Biochemist: The target is a DUF5659 domain-containing protein from Bacillaceae: MSTTEIKNTITIHSRKMAIYLQCRGFVLINMKENLSNSFKVFLFSDTPEIREAMSDYKKDNRFHTFITRIEGR

The starting antibody Fv, numbered sequentially along each chain, is: VH: EVQLVESGGGLVQPGRSLRLSCTASGFTFDDFWMDWVRQAPGKGLEWVAEIKTKLQGYHTEYAESVKGRFTISRDDSKSIVYLQMNSLRTEDTALYYCTREGFYDVATGKKTEELVWGKGTTVTVSS VL: DIQMTQSPSSVSASVGDRVTITCRASQSVSKYLNWYQQKPGKAPKLLIYKATYLASGVPSRFSGSGSGTDFTLTISSLQPEDFASYFCQQGASDVHTFGGGTKVEME

Modelled complex:
Amino acid sequence: MSTTEIKNTITIHSRKMAIYLQCRGFVLINMKENLSNSFKVFLFSDTPEIREAMSDYKKDNRFHTFITRIEGR
Amino acid sequence: EVQLVESGGGLVQPGRSLRLSCTASGFTFDDFWMDWVRQAPGKGLEWVAEIKTKLQGYHTEYAESVKGRFTISRDDSKSIVYLQMNSLRTEDTALYYCTREGFYDVATGKKTEELVWGKGTTVTVSS
Amino acid sequence: DIQMTQSPSSVSASVGDRVTITCRASQSVSKYLNWYQQKPGKAPKLLIYKATYLASGVPSRFSGSGSGTDFTLTISSLQPEDFASYFCQQGASDVHTFGGGTKVEME
């Protein structure tokens, strides 16, 4: 019965970040939705590589231009 | 066991300040959005404020009725959520609940993490 | 903010009765509507999420229906433990709003 799990996942609350990480080759493990609203959360494996990609995200202007165009349509 | 314990309520005069605390235990506090919800005596529920995670820059949202007067914050090292309430008014009189956001799995539609409510702490604003 | 209008504000009922509570949103909330039960002196408990899905451990006599702006919570055969207050809550926006509540009390 006891579940003392060592956490090895990272929870991403941004759809755009989750798409970015998948574009960088990271695998989406699971997707959950908040109970109180329609926001989604995205679970990935927590590794140094994914955290580096997350820090790159803010600076990736090509991605931001691309995703704005795709979602605007 | 997941628990949220609120404290810091009391009787204060209009225009004064009060800070509420919510101590969390039994879960990975850092991963969850946290909210304050209040309930005036004999009345319904009113959402007050929400604070997101460190990864989201601790973004906050406020009900219009408290915007500019209340500030939600969190200390992840202590697993505590705060609500700083300034310029208190009689209509702020309520039982204040701390809540933890829950989740459900999109693929199966089944709840994976419960919404959790504390027992509340009472704030009375009266002259 | 999305306004949630809940009716009736109270209902007197007996064990075995069918009880219906309604909730109307000022604009569409799609299916993002939750129902909560609150017993005296206790915090609210989630009953229904996404308008129609029963939360874990909730008896099948509870059901939810609706989408868009009009929603209904139904208790098919009221039990003694069901005397409580019930609230709807919209989840379509960042700003959470609740209905005014319905008190179900013993006749």

Structural biologist: All structures and outcomes here are computed rather than measured, with binding predicted from a model's score for the interface.

Biochemist: What does VH T112->H do?

Structural biologist: It ranks worse than the start, which remains our reference. This CDR-H3 threonine rests against target K32. Histidine may be too bulky there, but the variant has no reliable pose to confirm that.

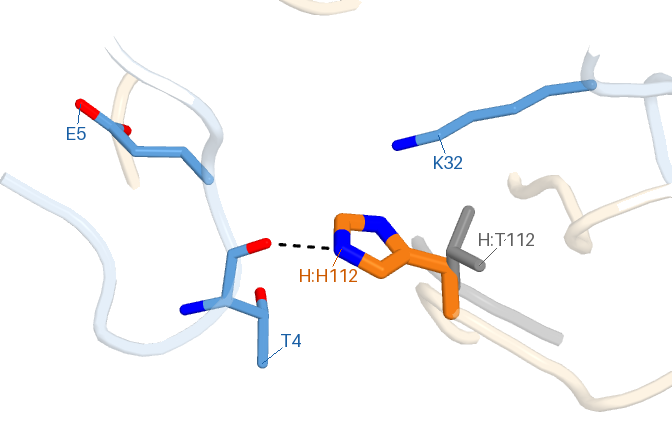
VH T112->H near target T4, E5 and K32, with the old side chain gray, the new one orange and the target blue. In every panel, a dashed line is a polar contact in that particular model; the text counts only contacts that most of the models share.

Biochemist: And VL Y32->S, in CDR-L1?

Structural biologist: That is expected to hurt. The tyrosine hydrogen-bonds to target E33 and lies against S38. Serine probably lacks the reach, though the model cannot place this complex confidently.

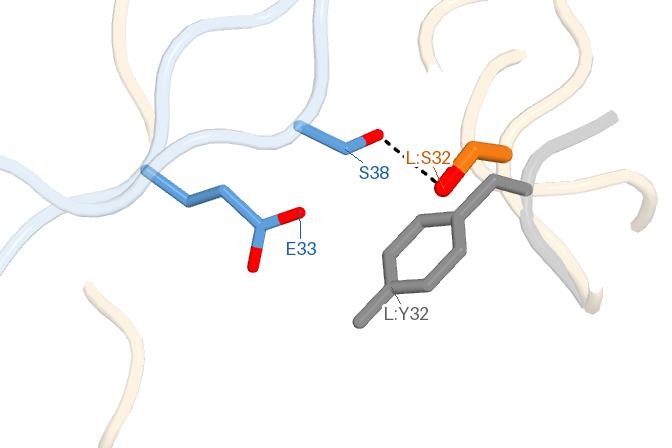
VL Y32->S with target E33 and S38.

Biochemist: What about VH E101->G?

Structural biologist: It is inferior by the score. This CDR-H3 glutamate contacts target N34 and hydrogen-bonds to the S36 side chain and the backbone of L35 and S36. The new pose is uncertain, but glycine has no side chain to hold that loop.

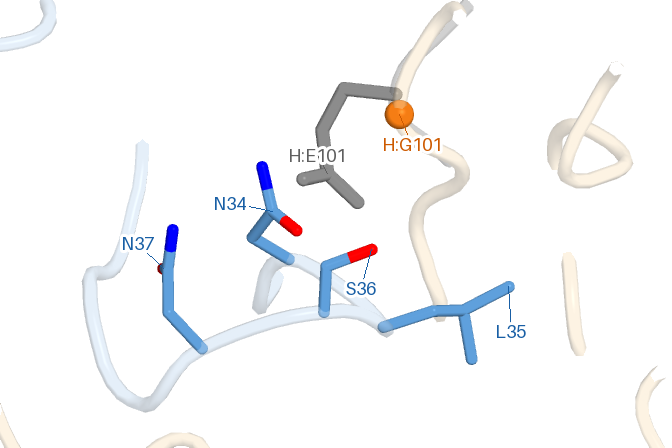
VH E101->G with target N34, L35, S36 and N37.

Biochemist: How does VH K111->A fare?

Structural biologist: It ranks better and becomes the reference. The CDR-H3 lysine presses against target L35, whereas alanine only grazes it, and VL K50 gains a hydrogen bond to that leucine's backbone. Removing a long, charged side chain may let the hydrophobic leucine settle more comfortably.

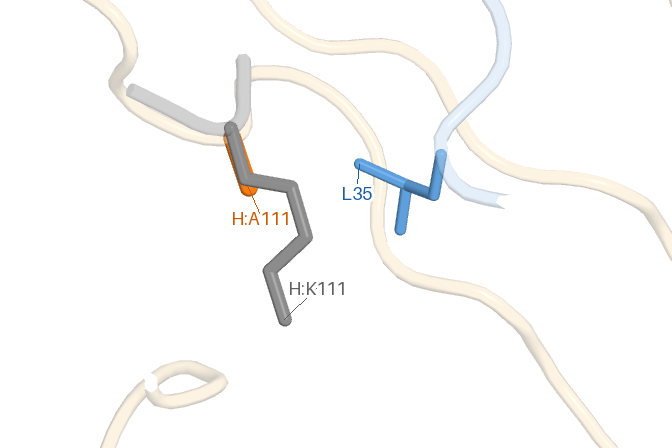
VH K111->A beside target L35.

Biochemist: What happens with VH V106->Y?

Structural biologist: It is superior by the score, so it carries forward. Both residues pair with the backbone of target M31 and contact that residue. Valine also touches target K32, while tyrosine hydrogen-bonds to E33, so its length and polar tip seem to suit this strand. Nearby in CDR-H3, VH A107 gains packing and a backbone hydrogen bond with target N30. In exchange, VH Y104 loses packing against target E33 and L35, and VH E113 loses a salt bridge to target K32.

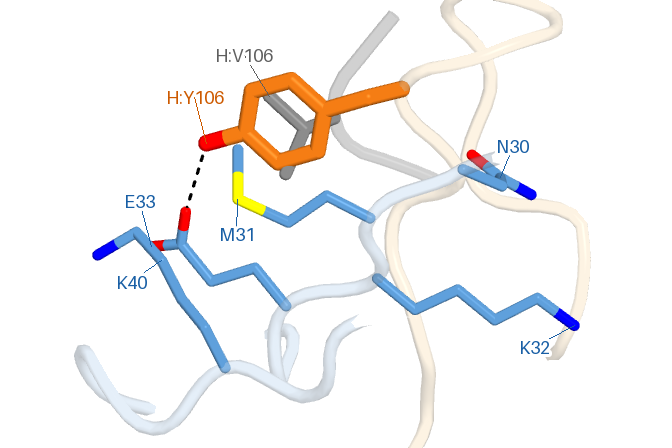
VH V106->Y with target N30 through E33 and K40.

Biochemist: And its neighbor, VH D105->N?

Structural biologist: The ranking is about level, and the reference keeps aspartate. Both side chains hydrogen-bond to target N30, which suggests that this bond matters more than the negative charge.

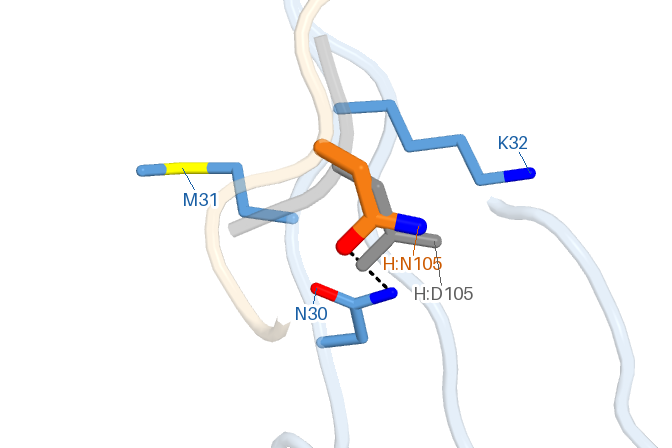
VH D105->N with target N30, M31 and K32.

Biochemist: What does reversing a charge with VH E113->R do?

Structural biologist: It ranks worse. In the reference, this CDR-H3 glutamate only brushes target L35, and arginine makes no lasting contact. However, VH E101 and VL K50 both lose hydrogen bonds to the target's L35 backbone, so the cost may be indirect.

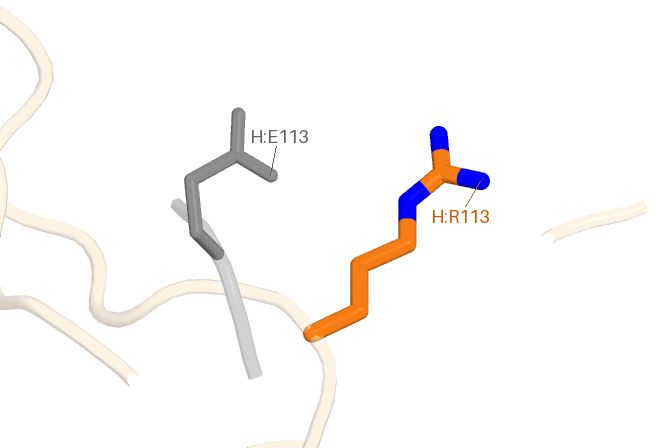
VH E113->R, with the old binder laid onto the new pose and no target residue close enough to draw.

Biochemist: And keeping the charge, with VH E113->D?

Structural biologist: That is also expected to hurt. Aspartate still brushes target L35, but VH E101 again loses its bond to that backbone and its packing against target N34. Charge alone appears insufficient, and glutamate's length may help position CDR-H3.

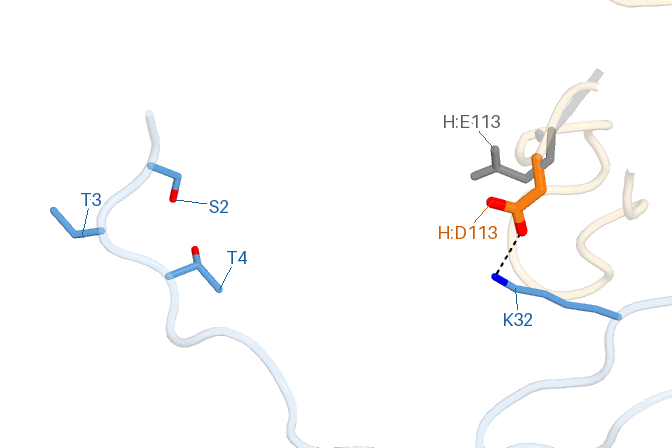
VH E113->D with target S2, T3, T4 and K32.

Biochemist: How about VL Y32->G?

Structural biologist: It ranks far worse. In the current reference, the ring lies against target N37 and S38, and glycine keeps neither contact. Nearby hydrogen bonds rearrange, with VL K50 losing one to the target's N34 backbone. Together with the serine variant, this suggests that the target loop needs a large side chain to lean on.

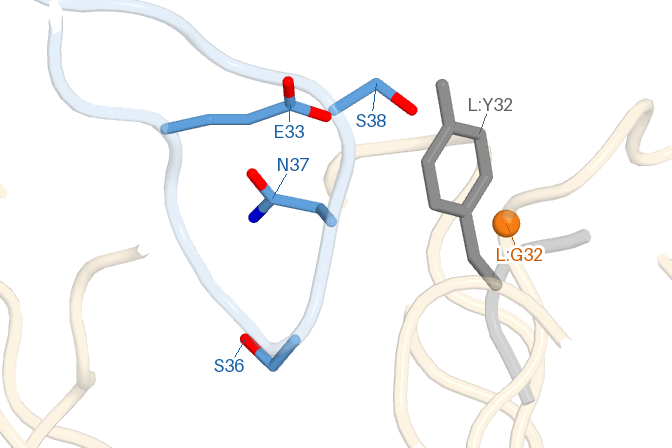
VL Y32->G with target E33, S36, N37 and S38.

Biochemist: What comes of VH Y106->D?

Structural biologist: It is far inferior by the score. Backbone pairing with target M31 survives, but the packing there and the hydrogen bond to E33 disappear. Aspartate puts a negative charge close to that target glutamate, probably repelling it. VH A107 also loses its hold on target N30.

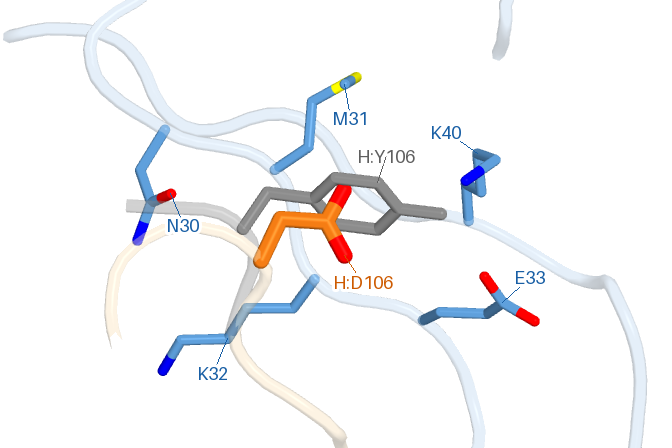
VH Y106->D with target N30 through E33 and K40.

Biochemist: In CDR-H2, what does VH L55->Q do?

Structural biologist: This mutation is expected to help, and it joins the reference. Leucine simply rests against target H13. Glutamine keeps that contact and adds hydrogen bonds to the backbone of target T11 and H13, plausibly satisfying polar groups that leucine cannot. In CDR-H1, VH D31 also gains contact with target T11 and a hydrogen bond to H13.

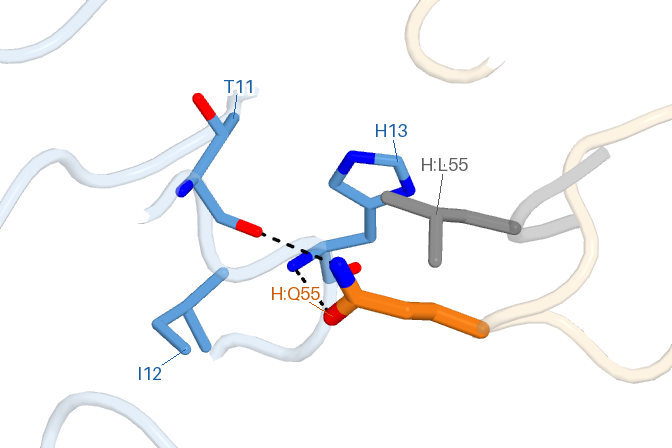
VH L55->Q with target T11, I12 and H13.

Biochemist: Where does VH D105->M rank?

Structural biologist: Worse than the reference. Aspartate now touches target K32 as well as hydrogen-bonding to N30. Methionine lies against both but forfeits the bond, and its packing apparently does not compensate.

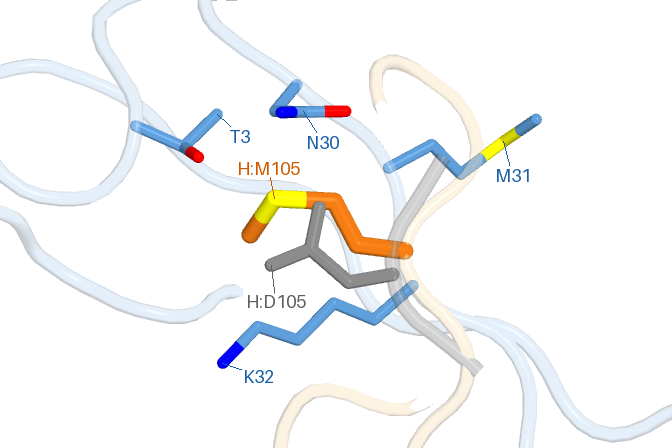
VH D105->M with target T3, N30, M31 and K32.

Biochemist: And VH A107->L?

Structural biologist: It is essentially tied by the score, so alanine stays. Either residue touches target N30 and hydrogen-bonds to it through the binder's backbone. The larger side chain finds no new partner.

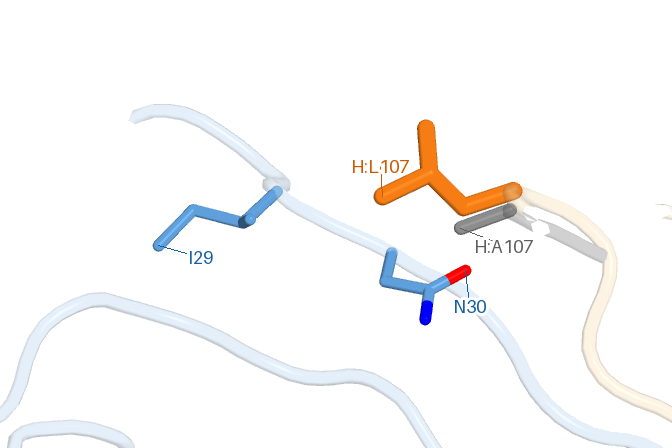
VH A107->L beside target I29 and N30.

Biochemist: What about VH Y58->G?

Structural biologist: It ranks about the same, leaving the reference unchanged. Neither residue at this CDR-H2 position contacts the target consistently, which probably explains why the ring is dispensable.

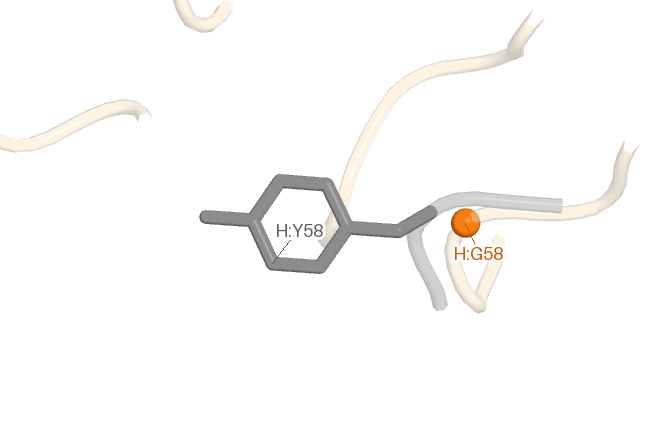
VH Y58->G, with no target residue near enough to show.

Biochemist: How does VH F103->P compare?

Structural biologist: It is expected to hurt greatly. This CDR-H3 phenylalanine lies across target K32, E33, N34 and V41. Proline removes that broad surface and may distort the backbone pairing made by VH G102 and Y104 on either side. That remains an inference, because the variant yields no dependable pose.

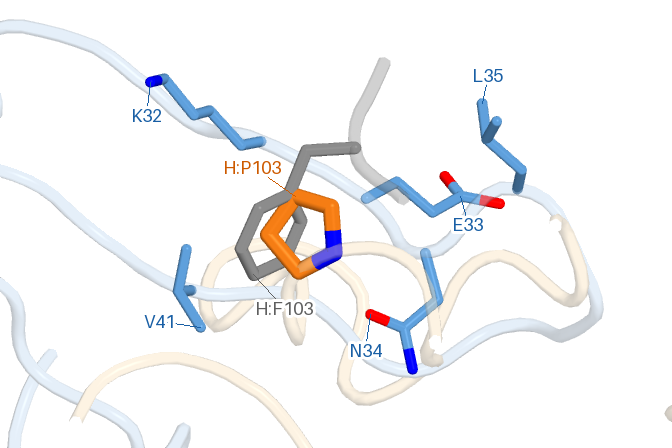
VH F103->P laid onto the earlier design's pose, with target K32 through L35 and V41.

Biochemist: And VH D105->F?

Structural biologist: It is inferior to the reference by the score. Like methionine, phenylalanine contacts target N30 and K32 without the hydrogen bond. VH Y106 also loses its bond to target E33. With asparagine tolerated and both hydrophobic residues penalized, this position seems to prefer a small hydrogen-bonding side chain.

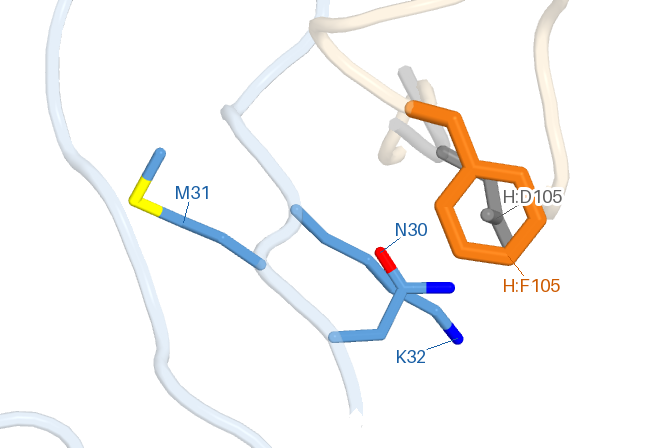
VH D105->F with target N30, M31 and K32.

Biochemist: Which design is best overall?

Structural biologist: The one carrying VH K111->A + V106->Y + L55->Q. It ranks far better than the start, and its predicted interface is moderately confident. Its sequence is: VH: EVQLVESGGGLVQPGRSLRLSCTASGFTFDDFWMDWVRQAPGKGLEWVAEIKTKQQGYHTEYAESVKGRFTISRDDSKSIVYLQMNSLRTEDTALYYCTREGFYDYATGKATEELVWGKGTTVTVSS VL: DIQMTQSPSSVSASVGDRVTITCRASQSVSKYLNWYQQKPGKAPKLLIYKATYLASGVPSRFSGSGSGTDFTLTISSLQPEDFASYFCQQGASDVHTFGGGTKVEME

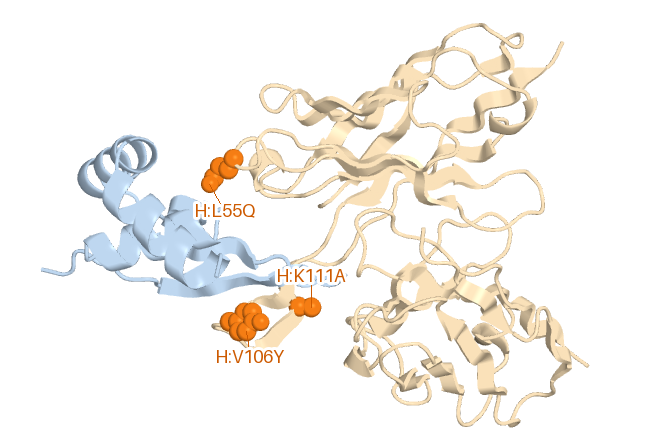
The final complex, with the target pale blue, the binder pale orange and the side chains that differ from the start as orange spheres.

Biochemist: So what does this target want from a binder?

Structural biologist: The predictions favor a CDR-H3 that pairs backbone to backbone with target M31, E33 and L35. Along that stretch, they favor an aromatic ring at VH 103, aspartate or asparagine at VH 105 for target N30, and tyrosine at VH 106 to reach target E33.

Around the target loop from L35 to S38, they prefer glutamate at VH 101 for hydrogen bonds, tyrosine at VL 32 for packing, and a small alanine over lysine at VH 111. Near target T11 and H13, glutamine at VH 55 supplies partners for the backbone.

They disfavor aspartate at VH 106, proline at VH 103, large hydrophobic residues at VH 105, and stripping the side chains from VH E101 or VL Y32. VH T112 and E113 also seem worth keeping despite their modest contacts, while VH 58 and 107 each tolerate the mutation tried.